# A minibinder against acyl-CoA-binding protein

The target is the acyl-CoA-binding protein of a Deltaproteobacteria bacterium.

Target sequence: MVLNDDFKSAAERVTQLPKRPPNDILLQLYALFKQSTVGDVTGDRPGFADFEGRAKFDAWNKLQGKSADEAKQEYISLVEKLEQDAAG

Starting binder sequence: SEEEKEKLILYWMLQFFLQIHSDNPKQARAIIEVFAGLIAGEPAKEVLKKLKGVDKKIRKQFKELIRNRKKYKNFKEIFKELVDVFLDNQ

Predicted structure:
Amino acid sequence: MVLNDDFKSAAERVTQLPKRPPNDILLQLYALFKQSTVGDVTGDRPGFADFEGRAKFDAWNKLQGKSADEAKQEYISLVEKLEQDAAG
Amino acid sequence: SEEEKEKLILYWMLQFFLQIHSDNPKQARAIIEVFAGLIAGEPAKEVLKKLKGVDKKIRKQFKELIRNRKKYKNFKEIFKELVDVFLDNQ
Repeated sequence: MVLNDDFKSAAERVTQLPKRPPNDILLQLYALFKQSTVGDVTGDRPGFADFEGRAKFDAWNKLQGKSADEAKQEYISLVEKLEQDAAG
Repeated sequence: SEEEKEKLILYWMLQFFLQIHSDNPKQARAIIEVFAGLIAGEPAKEVLKKLKGVDKKIRKQFKELIRNRKKYKNFKEIFKELVDVFLDNQ
């Protein structure tokens, strides 16, 4: 219950970051979000022309086997770190 | 103007949010167009048309938001509600 509230709060707060994170961090946020909400990636890797879709699939695939609760915690921690770095 | 700056910031924030959290480019584009239409003051009829291509499950909630736009005091509340609807359907 509290973890899910903290997770949703973190997702809302990502829009408040003063600078766009590097692409690697954006892919990590995406991957952790999908692992948190859907679980392991399924289906085929997107076609070669879909560069963004492939990057997202690959990042999500690396989290295969990670539990939803662990992924939620890692998502929250990553957002908090980004907020801390923006404050410093 | 301050209002126009706020609209642009919220528009950019929504694009950023969906870039991170959505794997459906057509749906993401439609959601952004709905927001743009609402903050531009477009008639509900025209904004509702932008939901073409949005998933049926989430489309119903966006229709309610569009029809009840008077409920929201400012553009930030509309932004927050769009984000909430998206997150609740993940």

All structures and binding effects described here are computed predictions, and none has been measured.

## The ends of binder helices 5 and 1

Introduced into the starting binder, which is the initial reference, L87Q+Q90L is a large predicted setback for binding. Binder Leu87, on helix 5, lies against target Lys8, Ala11 and Phe33, while the terminal Gln90 meets target Phe33 and Thr37. The mutant has no reliable bound model. A polar amide may suit the Leu87 site poorly, though either substitution could be responsible.

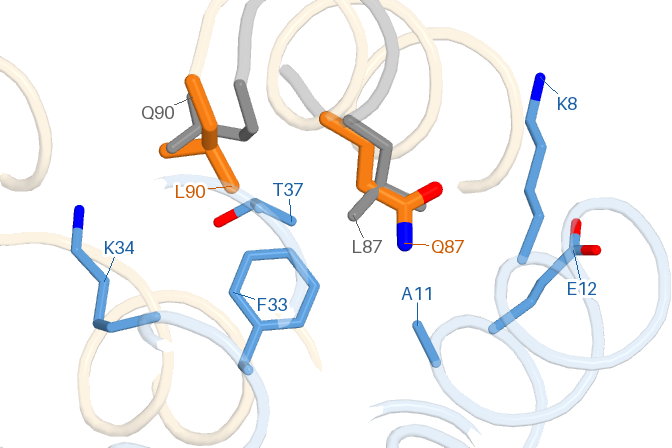
L87Q+Q90L beside target Lys8, Ala11, Phe33 and Thr37, with old side chains in gray, new ones in orange and target residues in blue. Throughout, dashed lines are the polar contacts of just the one model drawn; the description keeps to bonds found in a majority of the models.

Judged against the reference, Q19G+I20W confers greatly diminished predicted binding. On binder helix 1, Gln19 hydrogen-bonds to target Arg20 and makes a backbone hydrogen bond with target Lys56, while Ile20 nestles among target Val14, Leu26 and Leu29. The mutant cannot be placed with any certainty. Tryptophan may be too bulky for that patch, and glycine may loosen the helix.

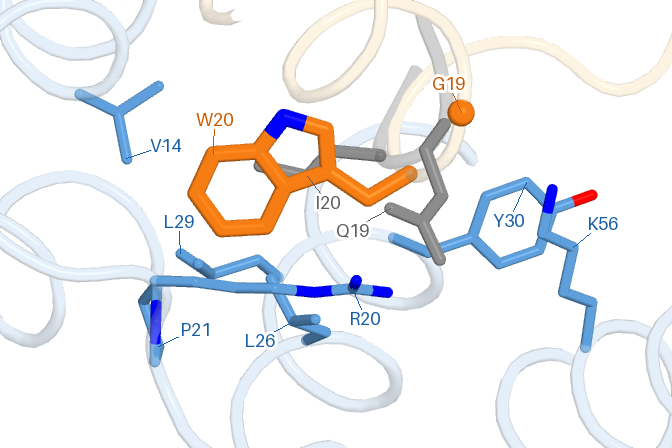
Q19G+I20W near target Val14, Arg20, Leu26, Leu29 and Lys56.

If the binder undergoes I20F+D23G, its complex is expected to form far less readily. The pair puts a ring into the aliphatic Ile20 site and removes the loop side chain Asp23, which rests on target Tyr30 and forms a salt bridge with target Lys34. No clear binding mode emerges, so crowding and the lost charge are both only possible causes.

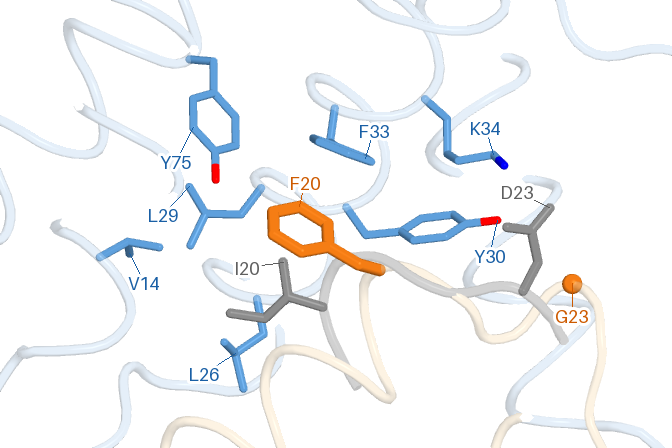
I20F+D23G with target Val14, Leu26, Tyr30 and Lys34.

F16Q+Q19E is a roughly neutral change for predicted binding, and is not kept. Binder Phe16 covers target Arg20, Pro21 and Leu26, whereas glutamine only grazes that area. Binder Glu19 trades the hydrogen bonds of Gln19 for a salt bridge with target Arg20. Elsewhere, binder Met13 reaches target Gln16, and Asp23 gains a hydrogen bond to target Tyr30. These gains may offset the lost packing, or the ring may contribute little.

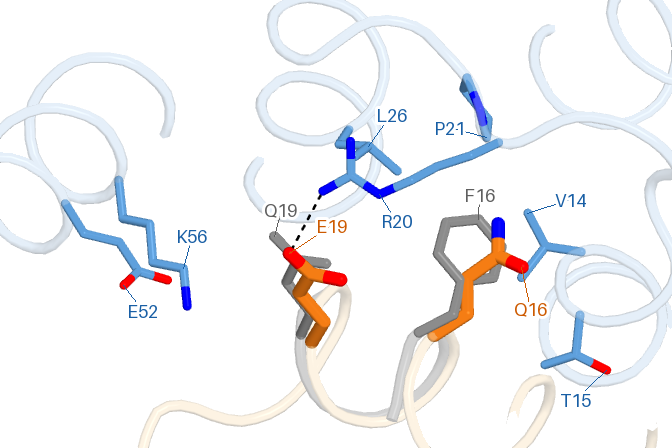
F16Q+Q19E facing target Arg20, Pro21, Leu26 and Lys56.

## Side chains around target Thr15 and Phe33

Compared with the reference, M13A+L87N confers much weaker computed binding. Binder Met13 leans on target Thr15, which alanine is probably too short to reach, and asparagine brings a polar group to the Leu87 site. The mutant's position is unresolved, but the outcome fits a loss of nonpolar packing on both helices.

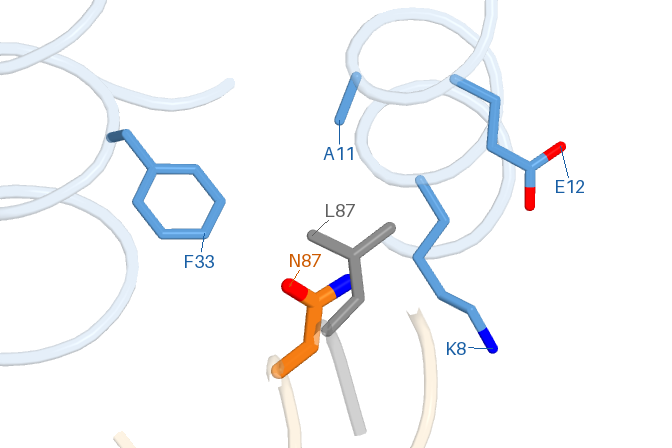
L87N beside target Lys8, Ala11, Glu12 and Phe33.

With F16Y+Q90E, the complex is predicted to form much less readily. Tyrosine adds a hydroxyl to the ring lying on target Pro21 and Leu26, and glutamate adds a charge beside target Phe33 and Thr37. Either group could be costly to withdraw from water, but there is no dependable structure to check this against.

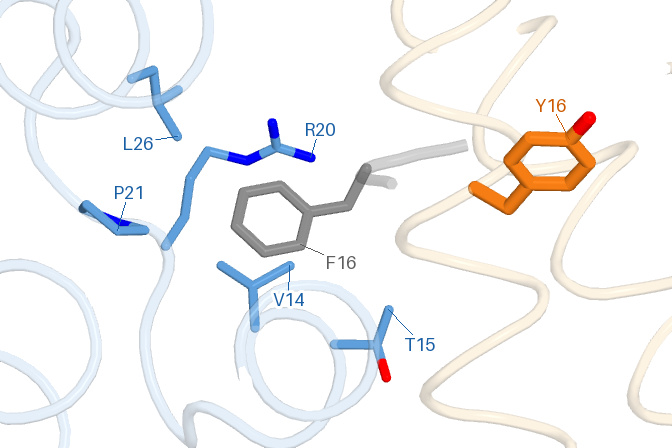
F16Y, laid onto the earlier design's pose, near target Arg20, Pro21 and Leu26.

In this binder, D23R+K80F is a severe setback for modelled binding. Binder Asp23 pairs with target Lys34, while Lys80 on helix 5 just brushes target Glu12. The mutant yields no trustworthy complex. Reversing the charge at position 23 plausibly turns attraction into repulsion, although phenylalanine is also an unpromising neighbor for glutamate.

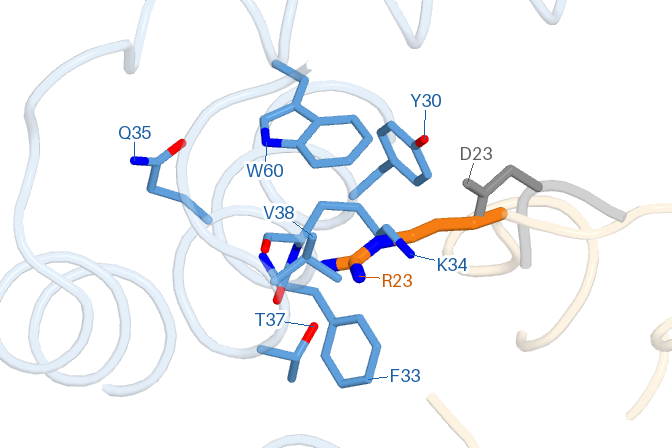
D23R, laid onto the earlier design's pose, near target Tyr30, Phe33 and Lys34.

Against the reference, F17R+L18F confers sharply reduced predicted binding. Binder Phe17 sits on target Thr15, and Leu18 has no consistent contact with the target. The new contacts cannot be assigned. Arginine may be a poor substitute for a nonpolar ring, or the larger residue at 18 may disturb the binder's own packing.

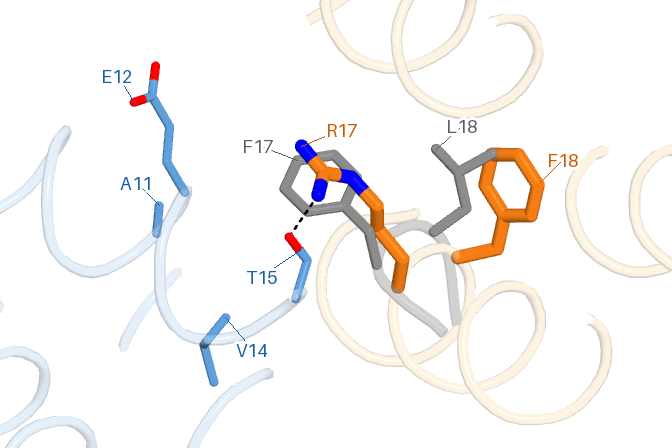
F17R+L18F opposite target Ala11, Glu12, Val14 and Thr15.

If the binder takes on F17L+L87F, its complex is expected to assemble far less readily. The pair removes the ring lying on target Thr15 and adds one where binder Leu87 meets target Lys8, Ala11 and Phe33. No convincing bound arrangement results. Both positions remain hydrophobic, which suggests that shape matters at one or both.

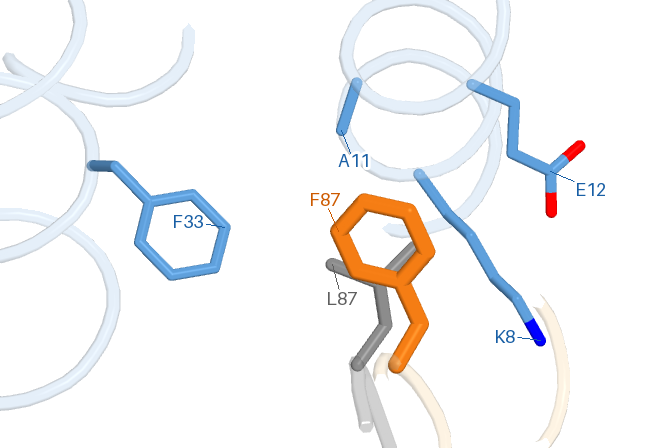
L87F among target Lys8, Ala11, Glu12 and Phe33.

Introduced alone, L87I is a large predicted improvement for binding, and this mutant becomes the reference. Ile87 keeps target Lys8 and Phe33 but leaves Ala11, which binder Phe17 now reaches. Binder Met13 adds contact with target Gln16, and Asp23 hydrogen-bonds to target Tyr30. Meanwhile, binder Gln19 loses its backbone bond with target Lys56, and Ile20 draws away from target Val14 and Leu29. The β-branched side chain may seat the helices better, but these mixed changes do not explain the size of the gain.

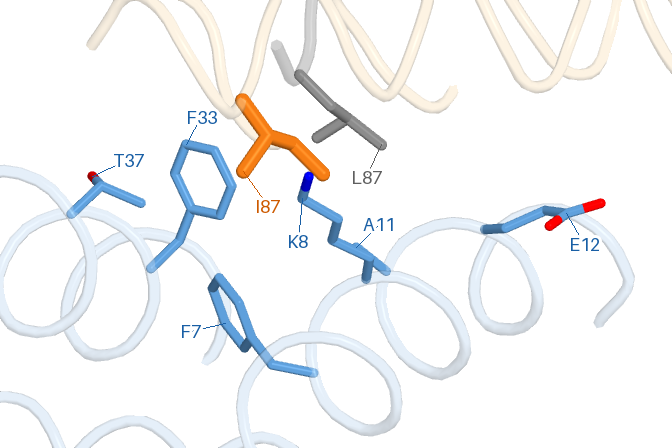
L87I with target Phe7, Lys8, Ala11 and Phe33.

## Aromatic contacts and the loop after helix 1

Judged against the reference that now carries Ile87, F16Y+F79T confers far poorer predicted binding. Binder Phe16 spans target Thr15, Arg20, Pro21 and Leu26, and Phe79 lies along target Glu12. The mutant has no well-defined placement. Tyr16 again accompanies a steep drop, which casts suspicion on it, but losing the ring at 79 could matter as much.

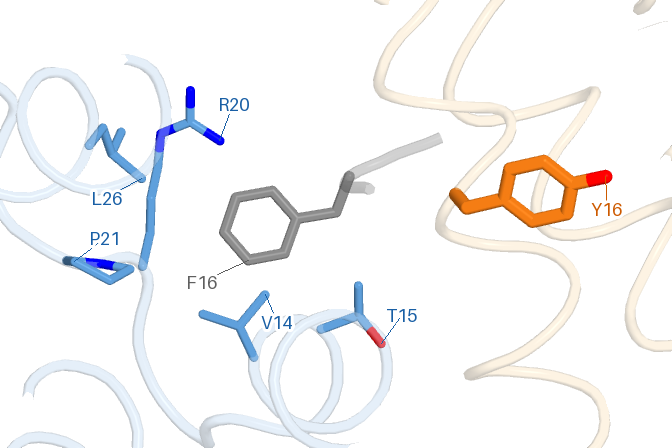
F16Y, laid onto the earlier design's pose, beside target Thr15, Arg20, Pro21 and Leu26.

After I20A+D23A, the complex is predicted to form much less readily. Binder Ile20 touches target Leu26, and Asp23 engages target Tyr30 and Lys34. Alanine offers little packing surface and no side-chain hydrogen bond or charge. The mutant's contacts are uncertain, but at least one of these positions probably serves as an anchor.

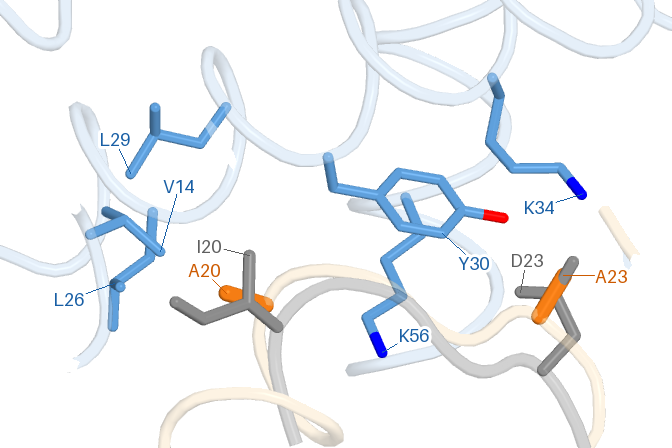
I20A+D23A near target Leu26, Tyr30 and Lys34.

## Helix 5 beside target Lys8 and Glu12

D84E+Q90M is a major setback for computed binding. Binder Asp84 only skims target Lys8 in the reference, and the longer Glu84 lies near the like charge of target Glu12. Met90 retains target Phe33 and Thr37 and adds Lys34 and Val38, while binder Val83 replaces Phe79 against target Glu12. Charge repulsion or the loss of the Gln90 amide may outweigh the broader packing.

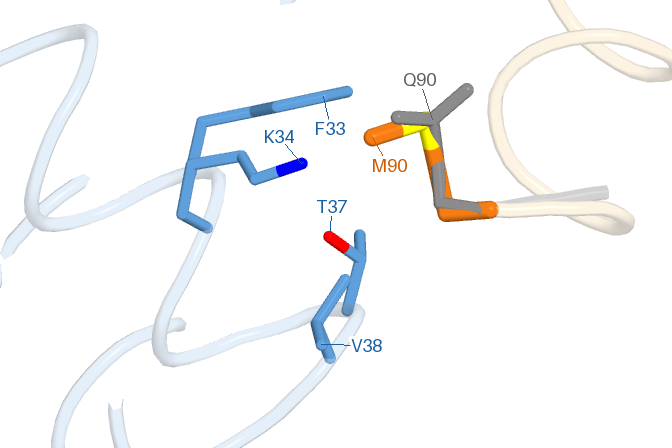
Q90M against target Phe33, Lys34, Thr37 and Val38.

Relative to the reference, K80N+D88Y confers greatly diminished modelled binding. Binder Lys80 rests on target Glu12, which the shorter asparagine scarcely reaches. Tyr88 gives up the salt bridge from Asp88 to target Lys8 and finds no lasting partner. Binder Asp84 takes over that bridge, but Ile87 loses its contact with Lys8. The result suggests that charge matching along helix 5 matters.

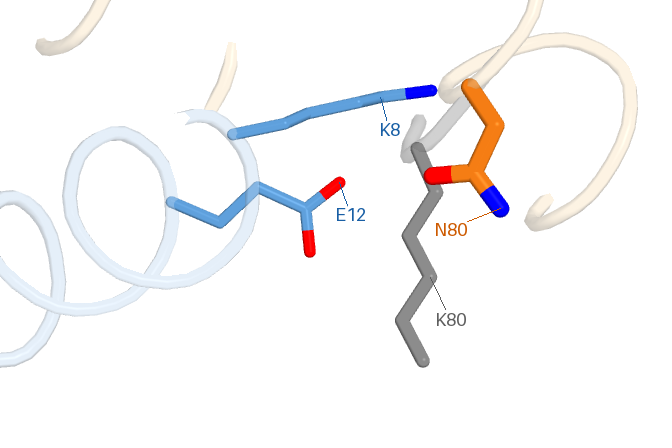
K80N beside target Lys8 and Glu12.

If the binder undergoes D84I, its complex is expected to form less readily. Aspartate and isoleucine both make only glancing contact with target Lys8, so the contacts do not explain the decline. A longer-range attraction between aspartate and that lysine may be lost.

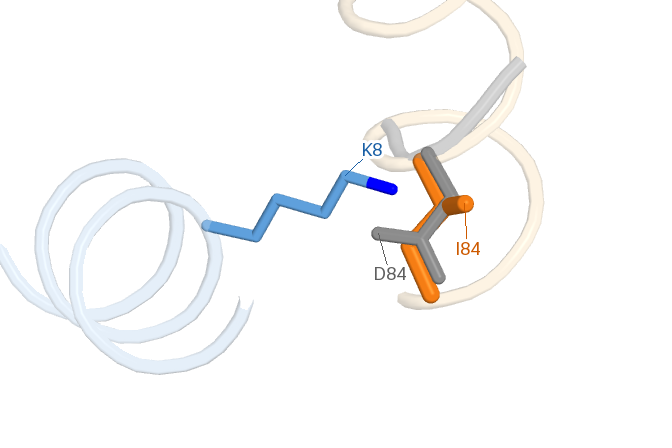
D84I next to target Lys8.

## Positions facing target Thr15 and Glu12

Introduced into the reference, M13T+F17Y is a large predicted setback. Binder Met13 lies across target Thr15 and Gln16, and Phe17 covers target Ala11 and Thr15. No credible complex is obtained for the mutant. The tyrosine hydroxyl may lack room or a partner there, and threonine is less favorable than methionine in a helix.

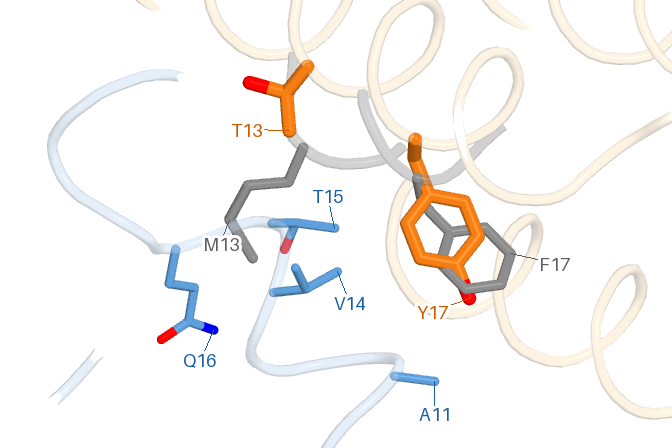
M13T+F17Y facing target Ala11, Val14, Thr15 and Gln16.

Judged against the reference, M13Q+F16K confers improved predicted binding, and both substitutions are carried forward with Ile87. Binder Gln13 keeps target Thr15 but lets go of target Gln16. Binder Lys16 also keeps Thr15, giving up the ring's contacts with target Arg20, Pro21 and Leu26. These losses do not explain the gain. Flexible, helix-friendly polar side chains may suit a partly exposed edge, but neither substitution can be credited alone.

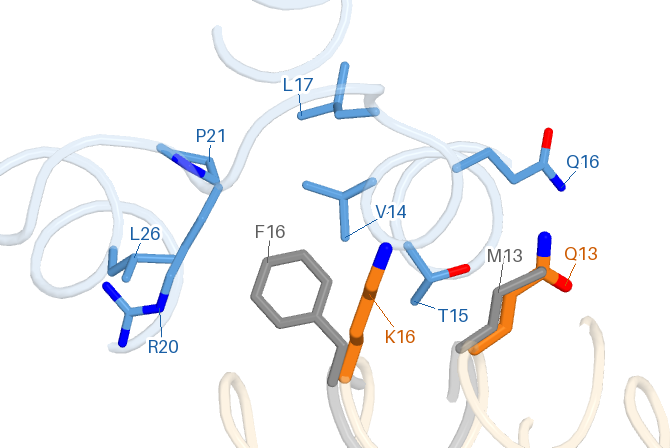
M13Q+F16K near target Thr15, Gln16, Arg20, Pro21 and Leu26.

With K80R+V83M added, the complex is predicted to form more readily, and the mutant becomes the reference. Binder Arg80 preserves the packing of lysine against target Glu12 and adds a salt bridge to it. Val83 has no regular target contact, whereas the longer Met83 reaches the same glutamate. Pairing its carboxylate and covering its carbon stem may both help, though their shares are unknown.

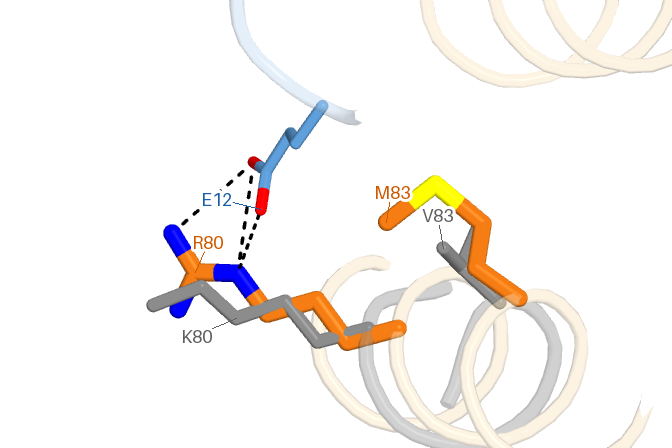
K80R+V83M around target Glu12.

## The interface as a whole

The best design combines M13Q+F16K+K80R+V83M+L87I. It is predicted to bind far better than the starting binder, and its interface is modelled with confidence.

Final binder sequence: SEEEKEKLILYWQLQKFLQIHSDNPKQARAIIEVFAGLIAGEPAKEVLKKLKGVDKKIRKQFKELIRNRKKYKNFKEIFRELMDVFIDNQ

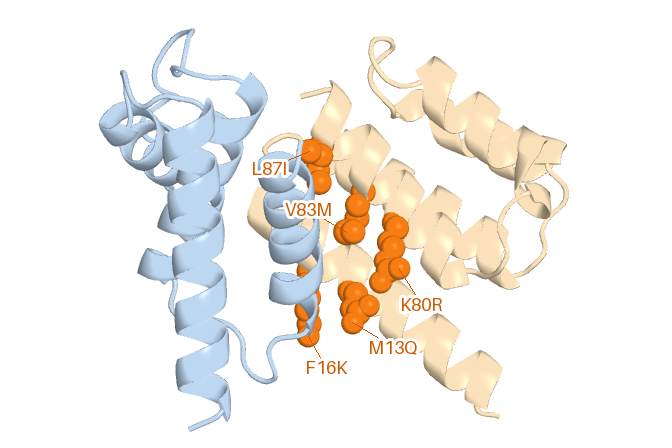
The whole final complex, with the target in pale blue, the binder in pale orange and the side chains that differ from the start as orange spheres.

On binder helix 5, the predictions favor isoleucine at 87 against target Lys8 and Phe33, the only gain traced to a single substitution. Around it they favor complementary charges, with Asp88 facing target Lys8, Asp84 retained, and Arg80 facing target Glu12 alongside the nonpolar Phe79 and Met83. Binder Phe86 and Gln90 also contact target Phe33, and Gln90 hydrogen-bonds to target Lys34.

On helix 1 and its loop, they favor keeping Phe17 on target Thr15, Ile20 on target Val14 and Leu26, and the acidic Asp23 by target Tyr30 and Lys34. Binder positions 13 and 16 accept long polar side chains. Binder His21 meets target Phe33 and hydrogen-bonds to Tyr75, and binder Ser22 makes a backbone hydrogen bond with target Lys56, though neither position is varied here.

The predictions disfavor isoleucine at binder position 84. On the less certain evidence of paired substitutions, they also argue against polar or aromatic residues at 87, aromatic or very small ones at 20, tyrosine at 16, replacing Phe17, and removing the acid at 23 or 88.